Side-chain substitutions in a nanobody directed at an archaeal HypC-family chaperone

A binder at this site has to cover exposed aromatic and aliphatic side chains while also satisfying the backbone groups of a strand and the charges of an acid-rich helix. The target is an archaeal hydrogenase formation chaperone of the HypC/HybG/HupF family, and the binder is a nanobody (VHH). All structures and changes in binding described here come from computation, not experiment.

Target sequence: MCVAYPGKVIEINGEFAKVDFGGTVKDNVLISLVNAKVGDYVLVHAGYAIQIVDEEEARKTIELWEEMTKELDEEQKRRDLYEAIGGKGE

Starting nanobody sequence: EVQLVESGGRLVRTGGSLRLSCAASGRTSSISLVGWFRQAPGKEREVVAAIKWMRGQTWHADFVKGRFTISRDNAKNTVYLQMNSLKPEDTAVYYCAALQKDDDGSPAQYWGQGTQVTVSS

Predicted complex (target, then binder):
């Protein structure tokens, strides 16, 4: 099942919006295909907002991926620190 | 586009083992990470394990540590979930999903169709 990642509309200027994907902001998302407003969550594909999605569902999706990313990134930081203080590669 | 196909789910007895597979195809070079998720009837979907696509670094949720292991076969573009010491509460539909970044940094997600795991008493 192919599902575009939800992002939050944080600013609208004409037909274009800034969309925040949890710290990564994509400018110039074309929103003319949907009736989105600031605060809405949208699915973005190829620079277009293609659908407004339910906020609760969008947040659950984002939280699942952020939890995974955070845990993986913290493990990478621990490995990097080990190598920086003189640990040898295993 | 990326396509994900899960396989390997079946009925197994308590204490048994099972290996799930997630075969990735399409534009796999831009995959950032792959995760296994599960959803039991009447419950919310939860994260089981994750692996970085390129570096192979792994993470496992506390409720499966010591029992489940995520891994990847680089040659086959396939991610596995080895499930040992299975319990009835592990019964769920298991999904693999991939997070991908396109050239402008926008995230995209791809989900498989799910594979049913049933653990009997």
């Amino acid at each position: 099942m192919c599902v575009a990642y939800p992002g939050k509309v944080i600013e609208i200027n004409g037909e274009f919006a800034k969309v925040d994907f949890g710290g990564t902001v994509k400018d110039n998302v074309l929103i003319s295909l949907v009736n989105a407003k600031v605060g809405d969550y949208v699915l973005v594909h190829a620079g277009y907002a293609i659908q407004i999605v339910d906020e609760e569902e969008a947040r659950k999706t984002i939280e699942l991926w952020e939890e995974m990313t955070k845990e993986l990134d913290e493990e990478q930081k621990r490995r990097d620190l080990y190598e920086a203080i003189g640990g040898k590669g295993e | 586009e990326v396509q994900l196909v899960e396989s390997g789910g079946r009925l197994v007895r308590t204490g048994g083992s099972l290996r799930l597979s997630c075969a990735a195809s399409g534009r796999t070079s831009s995959i950032s990470l792959v995760g296994w998720f599960r959803q039991a009837p009447g419950k919310e979907r939860e994260v089981v394990a994750a692996i970085k696509w390129m570096r192979g670094q792994t993470w496992h949720a506390d409720f499966v540590k010591g029992r489940f292991t995520i891994s990847r076969d680089n040659a086959k573009n396939t991610v596995y979930l080895q499930m040992n010491s299975l319990k009835p509460e592990d019964t769920a539909v298991y999904y693999c999903a991939a997070l991908q970044k396109d050239d402008d940094g926008s995230p995209a997600q791809y989900w498989g169709q799910g594979t049913q795991v049933t653990v009997s008493s």

Residues are numbered sequentially along each chain, not by an antibody scheme. In the starting model, the nanobody's CDR3 lies along the target's N-terminal strand, while CDR1, CDR2 and the framework meet the helix bearing target Trp65, Met68 and Leu72. Each mutant is made from and compared with the baseline, the best design so far.

Changing binder Tyr110 to Trp in CDR3 leaves predicted binding about the same. Either ring rests against target Cys2, and the larger one finds no additional partner. Tyr110 stays.

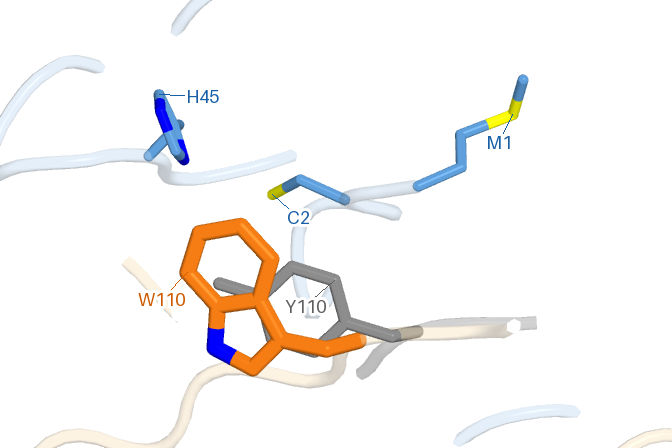
Tyr110 to Trp near target Met1, Cys2 and His45, with the old side chain gray, the new one orange and target residues blue. Here and below, any dashes link polar atoms that lie close in one sampled model; the text goes by what most predictions agree on, which may be fewer bonds.

Binder Ala108 to Trp, also in CDR3, comes out level in the prediction. Alanine only grazes target Tyr5, whereas tryptophan lies against target Cys2, Val3, Ala4 and His45. Binder Gln109 meanwhile loses its packing against target Tyr5, which may offset the gain. The baseline is unchanged.

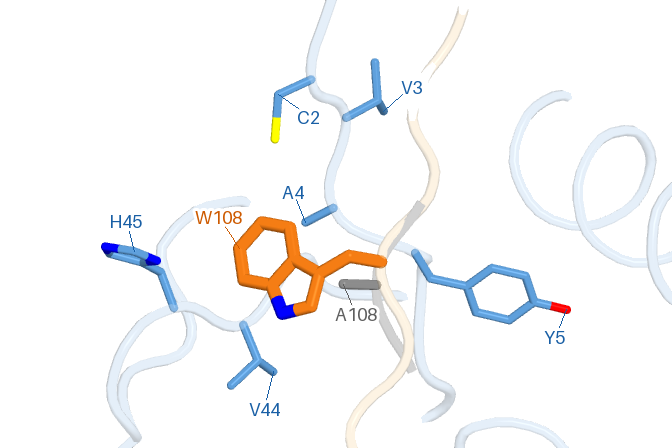
Ala108 to Trp, with target Cys2, Val3, Ala4, Tyr5 and His45.

A CDR3 mutant combining Ala98 to Ile with Pro107 to Ala is predicted to bind more weakly. In the baseline, Ala98 just reaches target Trp65, and Pro107 sits against target Tyr5 and Phe21. The mutant cannot be placed reliably, so crowding at 98 and loss of the proline's packing are only possible explanations.

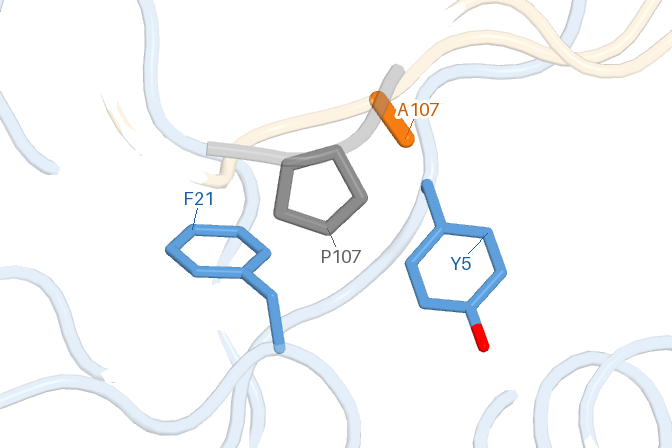
Pro107 to Ala, with target Tyr5 and Phe21.

Together, binder Gly35 to Asp in CDR1 and Arg55 to Thr in CDR2 are expected to hurt. Gly35 makes glancing contact with target Met68, as Arg55 does with target Gln76 and Asp80. No dependable complex emerges. A carboxylate beside methionine could be costly, as could removing a positive charge near the acidic helix, but the effects cannot be separated.

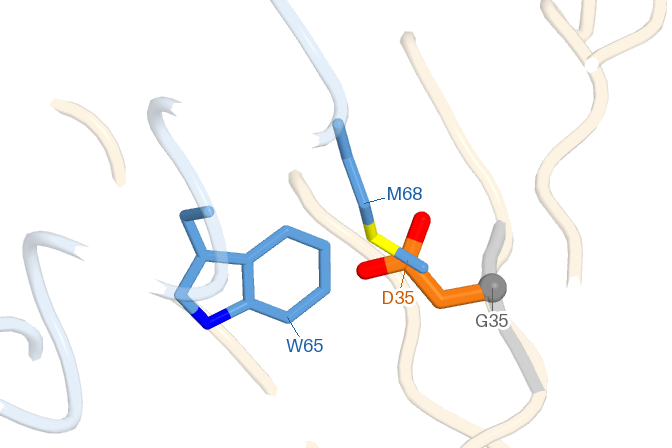
Gly35 to Asp, with the mutant laid onto the earlier design's pose beside target Trp65 and Met68.

Binder Gln109 to Leu in CDR3 comes out behind in the prediction. Gln109 pairs its backbone with that of target Val3, packs against target Val3, Tyr5 and Trp65, and hydrogen-bonds to the target's Ala4 backbone and Trp65. The mutant's placement is uncertain, but a leucine side chain cannot form hydrogen bonds, which plausibly explains the loss.

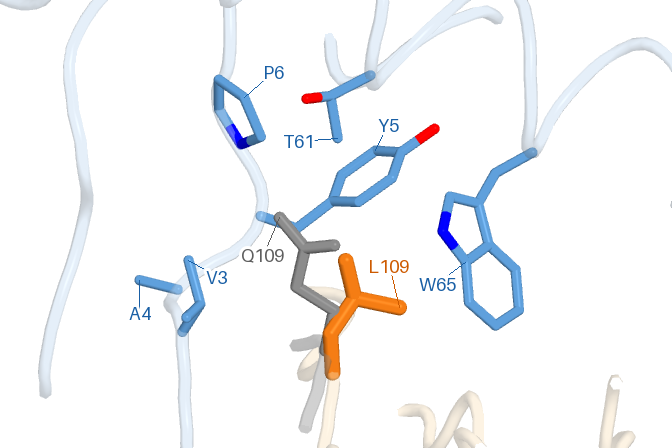
Gln109 to Leu, with target Val3, Ala4, Tyr5 and Trp65.

With binder Gln109 changed to Glu, predicted binding is weaker. Glutamate keeps the shape of glutamine but trades the amide's hydrogen-bond donor for a negative charge. That would probably suit a partly buried site beside the target's Ala4 backbone poorly, although no trustworthy model shows the new contacts.

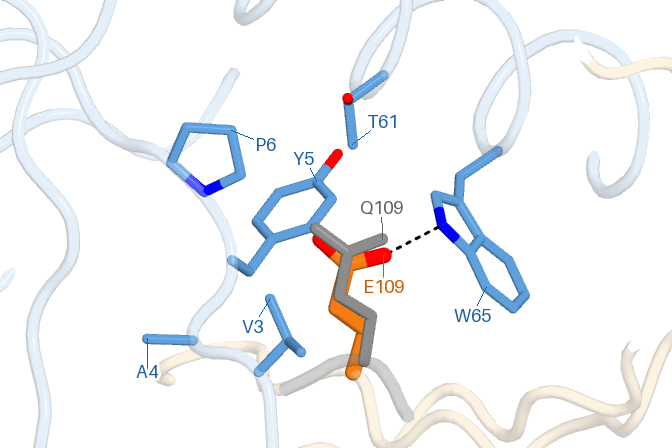
Gln109 to Glu, with target Ala4, Tyr5, Thr61 and Trp65.

The substitution of binder Gln109 to Asp is expected to hurt. Aspartate is both charged and shorter, so it seems unlikely to bridge target Ala4 and Trp65 as glutamine does. Its actual contacts remain unresolved.

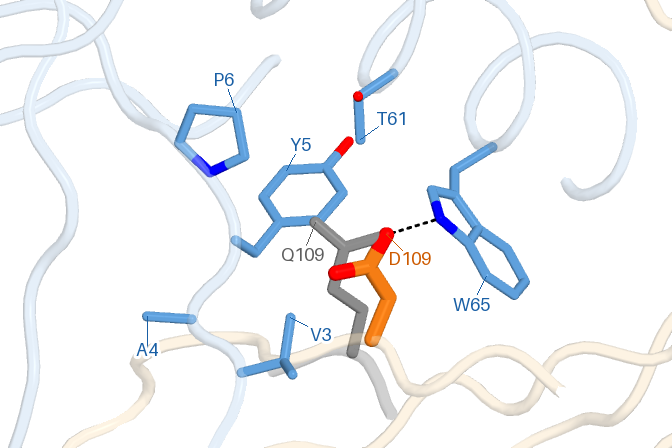
Gln109 to Asp, with target Val3, Ala4, Pro6 and Trp65.

Binder Gln109 to Trp is predicted to bind far more weakly. The calculation settles on no clear arrangement, but a bulky, rigid indole presumably cannot fit where the slender glutamine runs between the target's strand and Trp65.

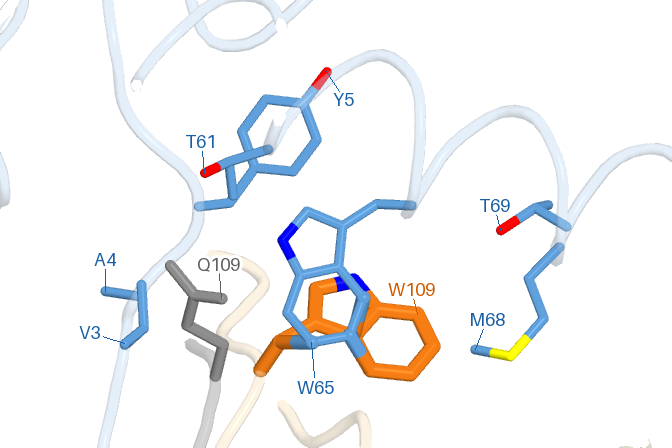
Gln109 to Trp, with target Val3, Tyr5, Trp65, Met68 and Thr69.

In CDR2, binder Gln57 to His makes little predicted difference. Glutamine lies against target Glu75 and Gln76, and histidine against target Gln76 and Arg79. This looks like an even trade along the polar part of the helix, and Gln57 is retained.

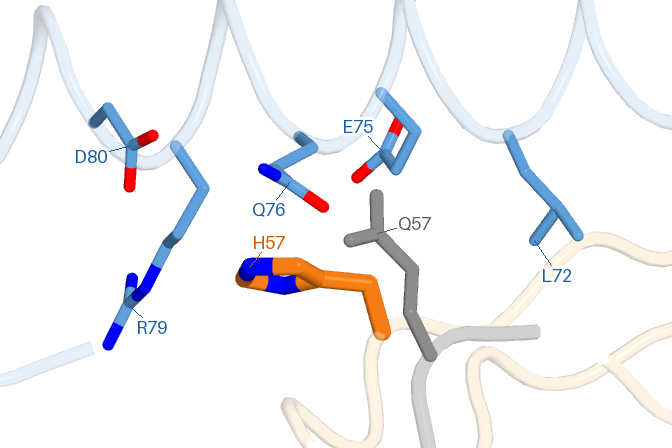
Gln57 to His, with target Glu75, Gln76 and Arg79.

Pairing binder Ala97 to Tyr with Pro107 to Leu puts the mutant far behind in the prediction. The baseline sets the Ala97 methyl group against target Trp65 and the Pro107 ring against target Tyr5 and Phe21. Tyrosine may be too large and leucine may reshape CDR3, but without a reliable structure or single mutants, neither can be assigned the loss.

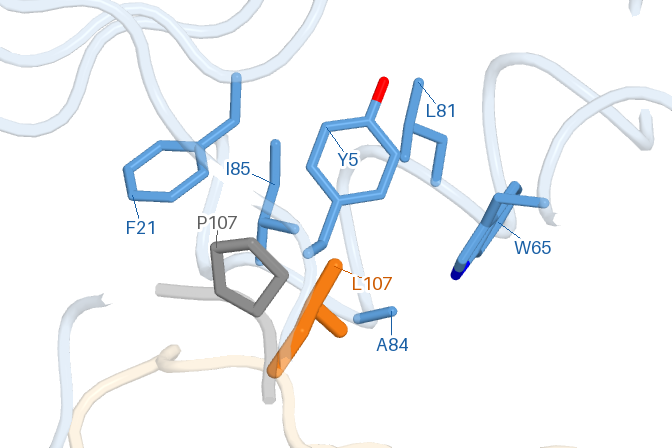
Pro107 to Leu, with target Tyr5, Phe21 and Trp65.

Binder Gly35 to Asn, made alongside Leu99 to Val in CDR3, is expected to hurt considerably. Gly35 lies at the edge of target Met68, and Leu99 contacts target Tyr5 and Trp65. The new contacts are unknown. Added polar bulk at 35, a shorter hydrophobic reach at 99, or both could be responsible.

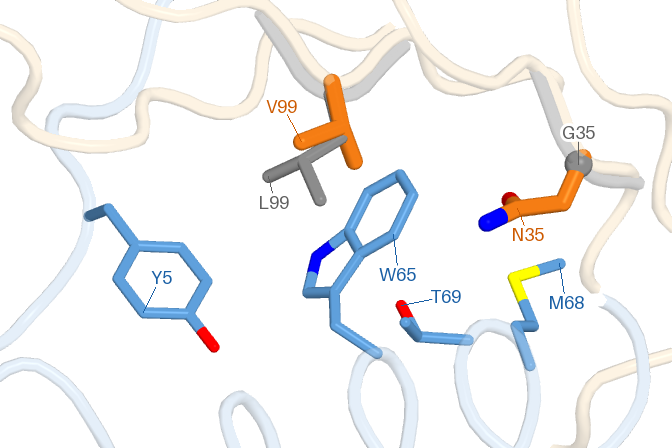
Leu99 to Val and Gly35 to Asn, laid onto the earlier design's pose, with target Tyr5, Trp65, Met68 and Thr69.

Binder Ser106 to Val in CDR3 is predicted to bind more tightly. Serine only brushes target Phe21 and Lys26, whereas valine packs against both. Its branched hydrocarbon probably suits the phenyl ring and the aliphatic stem of the lysine better than a small hydroxyl does. This mutant becomes the baseline.

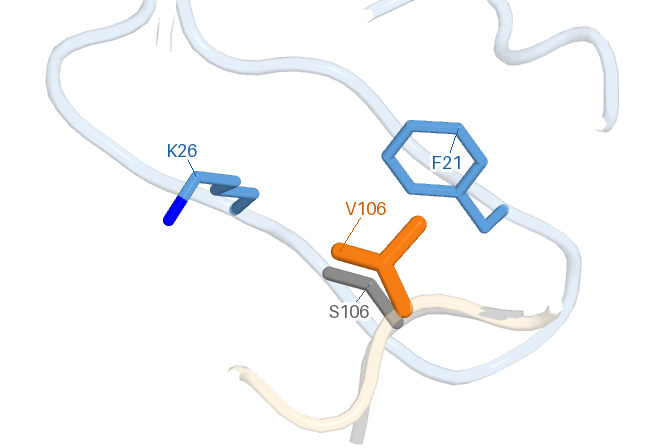
Ser106 to Val, with target Phe21 and Lys26.

On this background, binder Gln109 to Tyr comes out behind in the prediction. The baseline glutamine still pairs with the target's Val3 backbone, packs against target Val3 and Trp65, and hydrogen-bonds to the latter. Tyrosine yields no credible placement. Its ring probably takes too much room and carries the hydroxyl too far out to replace the amide.

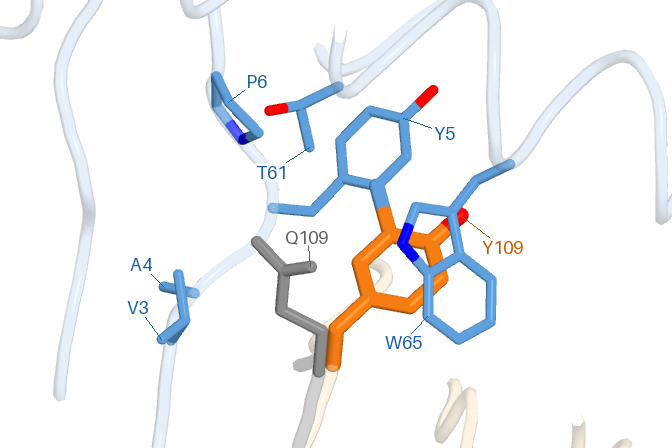
Gln109 to Tyr, with target Val3, Ala4, Tyr5 and Trp65.

Predicted binding hardly moves when binder Asp104 in CDR3 changes to Gln. A salt bridge to target Lys26 gives way to a marginal contact with target Thr24. The ion pair thus appears to be worth little, as is common where water competes for the charges. Asp104 stays.

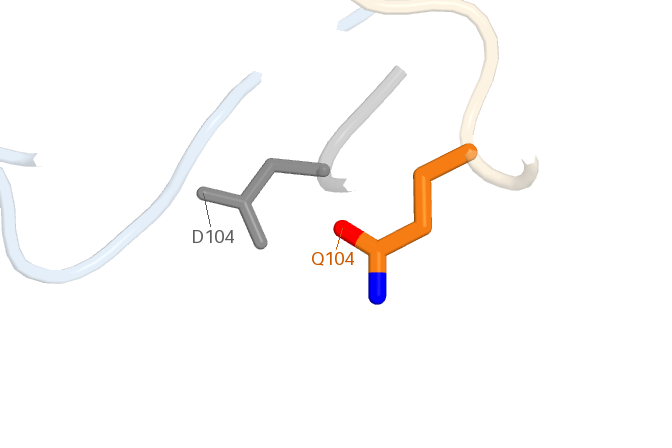
Asp104 to Gln, with the old binder laid onto the new pose and no target residue close enough to be drawn.

Binder Ala108 to Leu is expected neither to help nor to hurt. Like alanine, leucine merely skims target Tyr5, so its extra hydrophobic surface apparently goes unused. It is not carried forward.

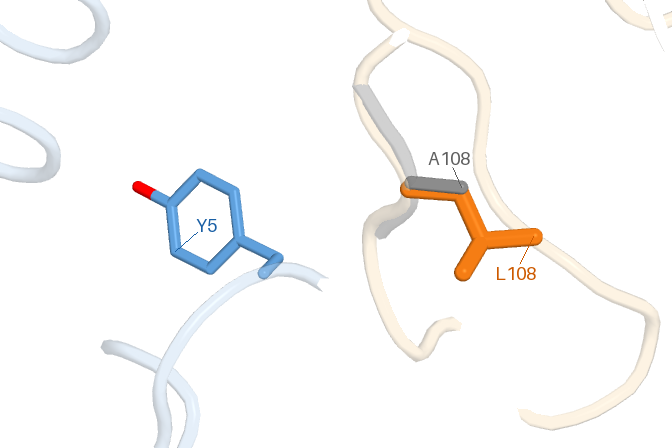
Ala108 to Leu, with target Tyr5.

The mutant joining binder Leu33 to Tyr in CDR1 with Ala108 to Trp comes out ahead in the prediction. Leu33 contacts target Trp65, Met68 and Leu72, while Tyr33 contacts target Met68, Thr69 and Leu72 and adds a hydrogen bond to target Asp73. Trp108 exchanges alanine's slight touch on target Tyr5 for packing against target Cys2 and Ala4, and binder Phe37 loses contact with target Met68.

Tyrosine seems well matched to this stretch of helix, offering a ring to the nonpolar side chains and a hydroxyl to the neighbouring carboxylate. The earlier neutral result for Trp108 alone points toward Tyr33, but that background differed and Tyr33 is not tested alone, so the gain belongs to the pair. Both enter the baseline.

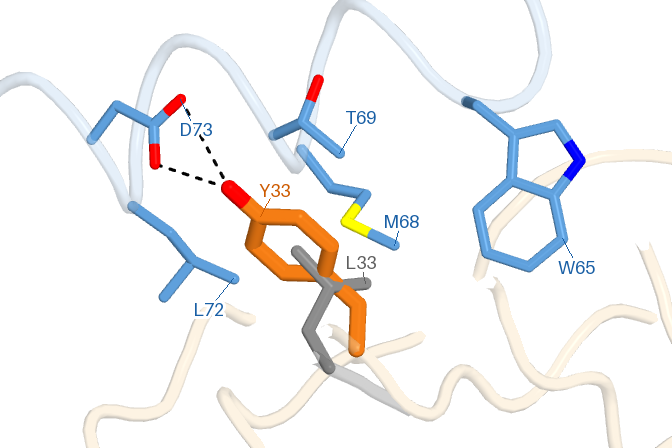
Leu33 to Tyr, with target Trp65, Met68, Thr69, Leu72 and Asp73.

Combining binder Val106 to Leu with Pro107 to Gly gives much weaker predicted binding. In the baseline both residues cover target Phe21, with Val106 also meeting target Lys26 and Pro107 target Tyr5. The mutant has no well-defined complex. Glycine may loosen the loop while removing a packing surface, and leucine may fit less neatly than valine.

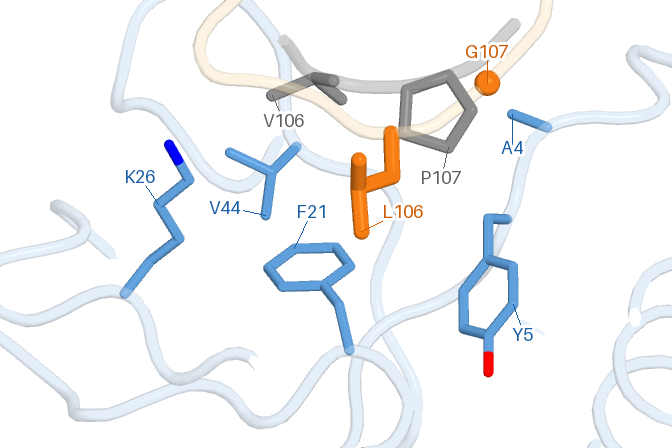
Val106 to Leu and Pro107 to Gly, with target Tyr5, Phe21, Lys26 and Val44.

Binder Met54 to Ser in CDR2 is expected to help. Methionine has no consistent partner, whereas serine hydrogen-bonds to target Gln76. Elsewhere, binder Arg55 gains a salt bridge to target Glu83, and binder Val106 and Trp108 gain packing against target Val44 and His45, respectively. A small polar residue may let CDR2 settle against the polar end of the helix, although the local contacts do not explain the distant CDR3 changes. Ser54 joins the baseline.

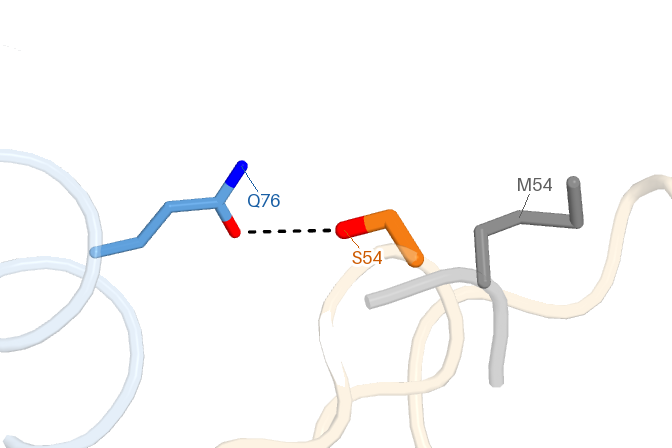
Met54 to Ser, with target Gln76.

A mutant carrying binder Asp104 to Arg and Gln109 to Ser falls far behind in the prediction. In this baseline Asp104 only skirts target Lys26, Ala46 and Gly47, while Gln109 hydrogen-bonds to target Val3, Ala4 and Trp65. The new interface cannot be modelled with confidence. Serine is probably too short to replace glutamine, and arginine may be repelled by target Lys26, but their shares are unknown.

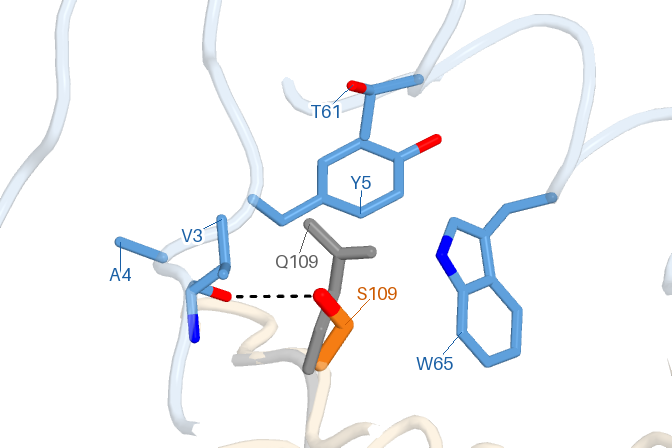
Gln109 to Ser, with target Val3, Ala4, Tyr5, Thr61 and Trp65.

The best design overall carries Leu33 to Tyr, Met54 to Ser, Ser106 to Val and Ala108 to Trp. It is predicted to bind far more tightly than the starting nanobody, and its interface is modelled with confidence.

Final nanobody sequence: EVQLVESGGRLVRTGGSLRLSCAASGRTSSISYVGWFRQAPGKEREVVAAIKWSRGQTWHADFVKGRFTISRDNAKNTVYLQMNSLKPEDTAVYYCAALQKDDDGVPWQYWGQGTQVTVSS

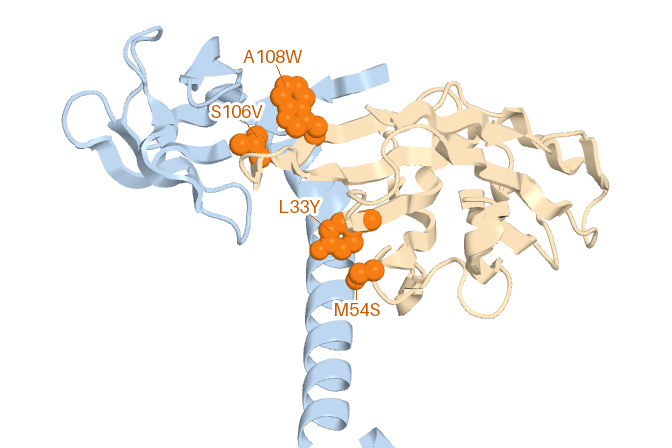
The whole final complex, with the target pale blue, the binder pale orange and the side chains that differ from the start as orange spheres.

The predictions favor a binder that joins the target's N-terminal strand to its helix. Binder Gln109 and Trp111 form backbone hydrogen bonds with target Val3 and Met1, respectively, and join binder Phe37, Ala97 and Leu99 around target Trp65. At 109, a neutral amide of glutamine's length is preferred to every alternative tried. Target Phe21 is best covered by compact nonpolar residues, here binder Val106 and Pro107. Along the helix the preference shifts from nonpolar to polar: binder Val47, Ala50 and Trp59 cover target Met68, binder Tyr33 (favored together with Trp108) and Lys52 engage target Asp73, and a small hydroxyl at 54 meets target Gln76, beside binder Arg55 and its acidic partners.

Binder positions 57, 104, 108 and 110 tolerate the single substitutions tried, with no clear predicted gain. The changes to avoid are acidic, aliphatic or aromatic replacements of Gln109 and, on the less direct evidence of double mutants, larger residues at 35, 97 or 98, a shorter one at 99, and loss of the proline at 107.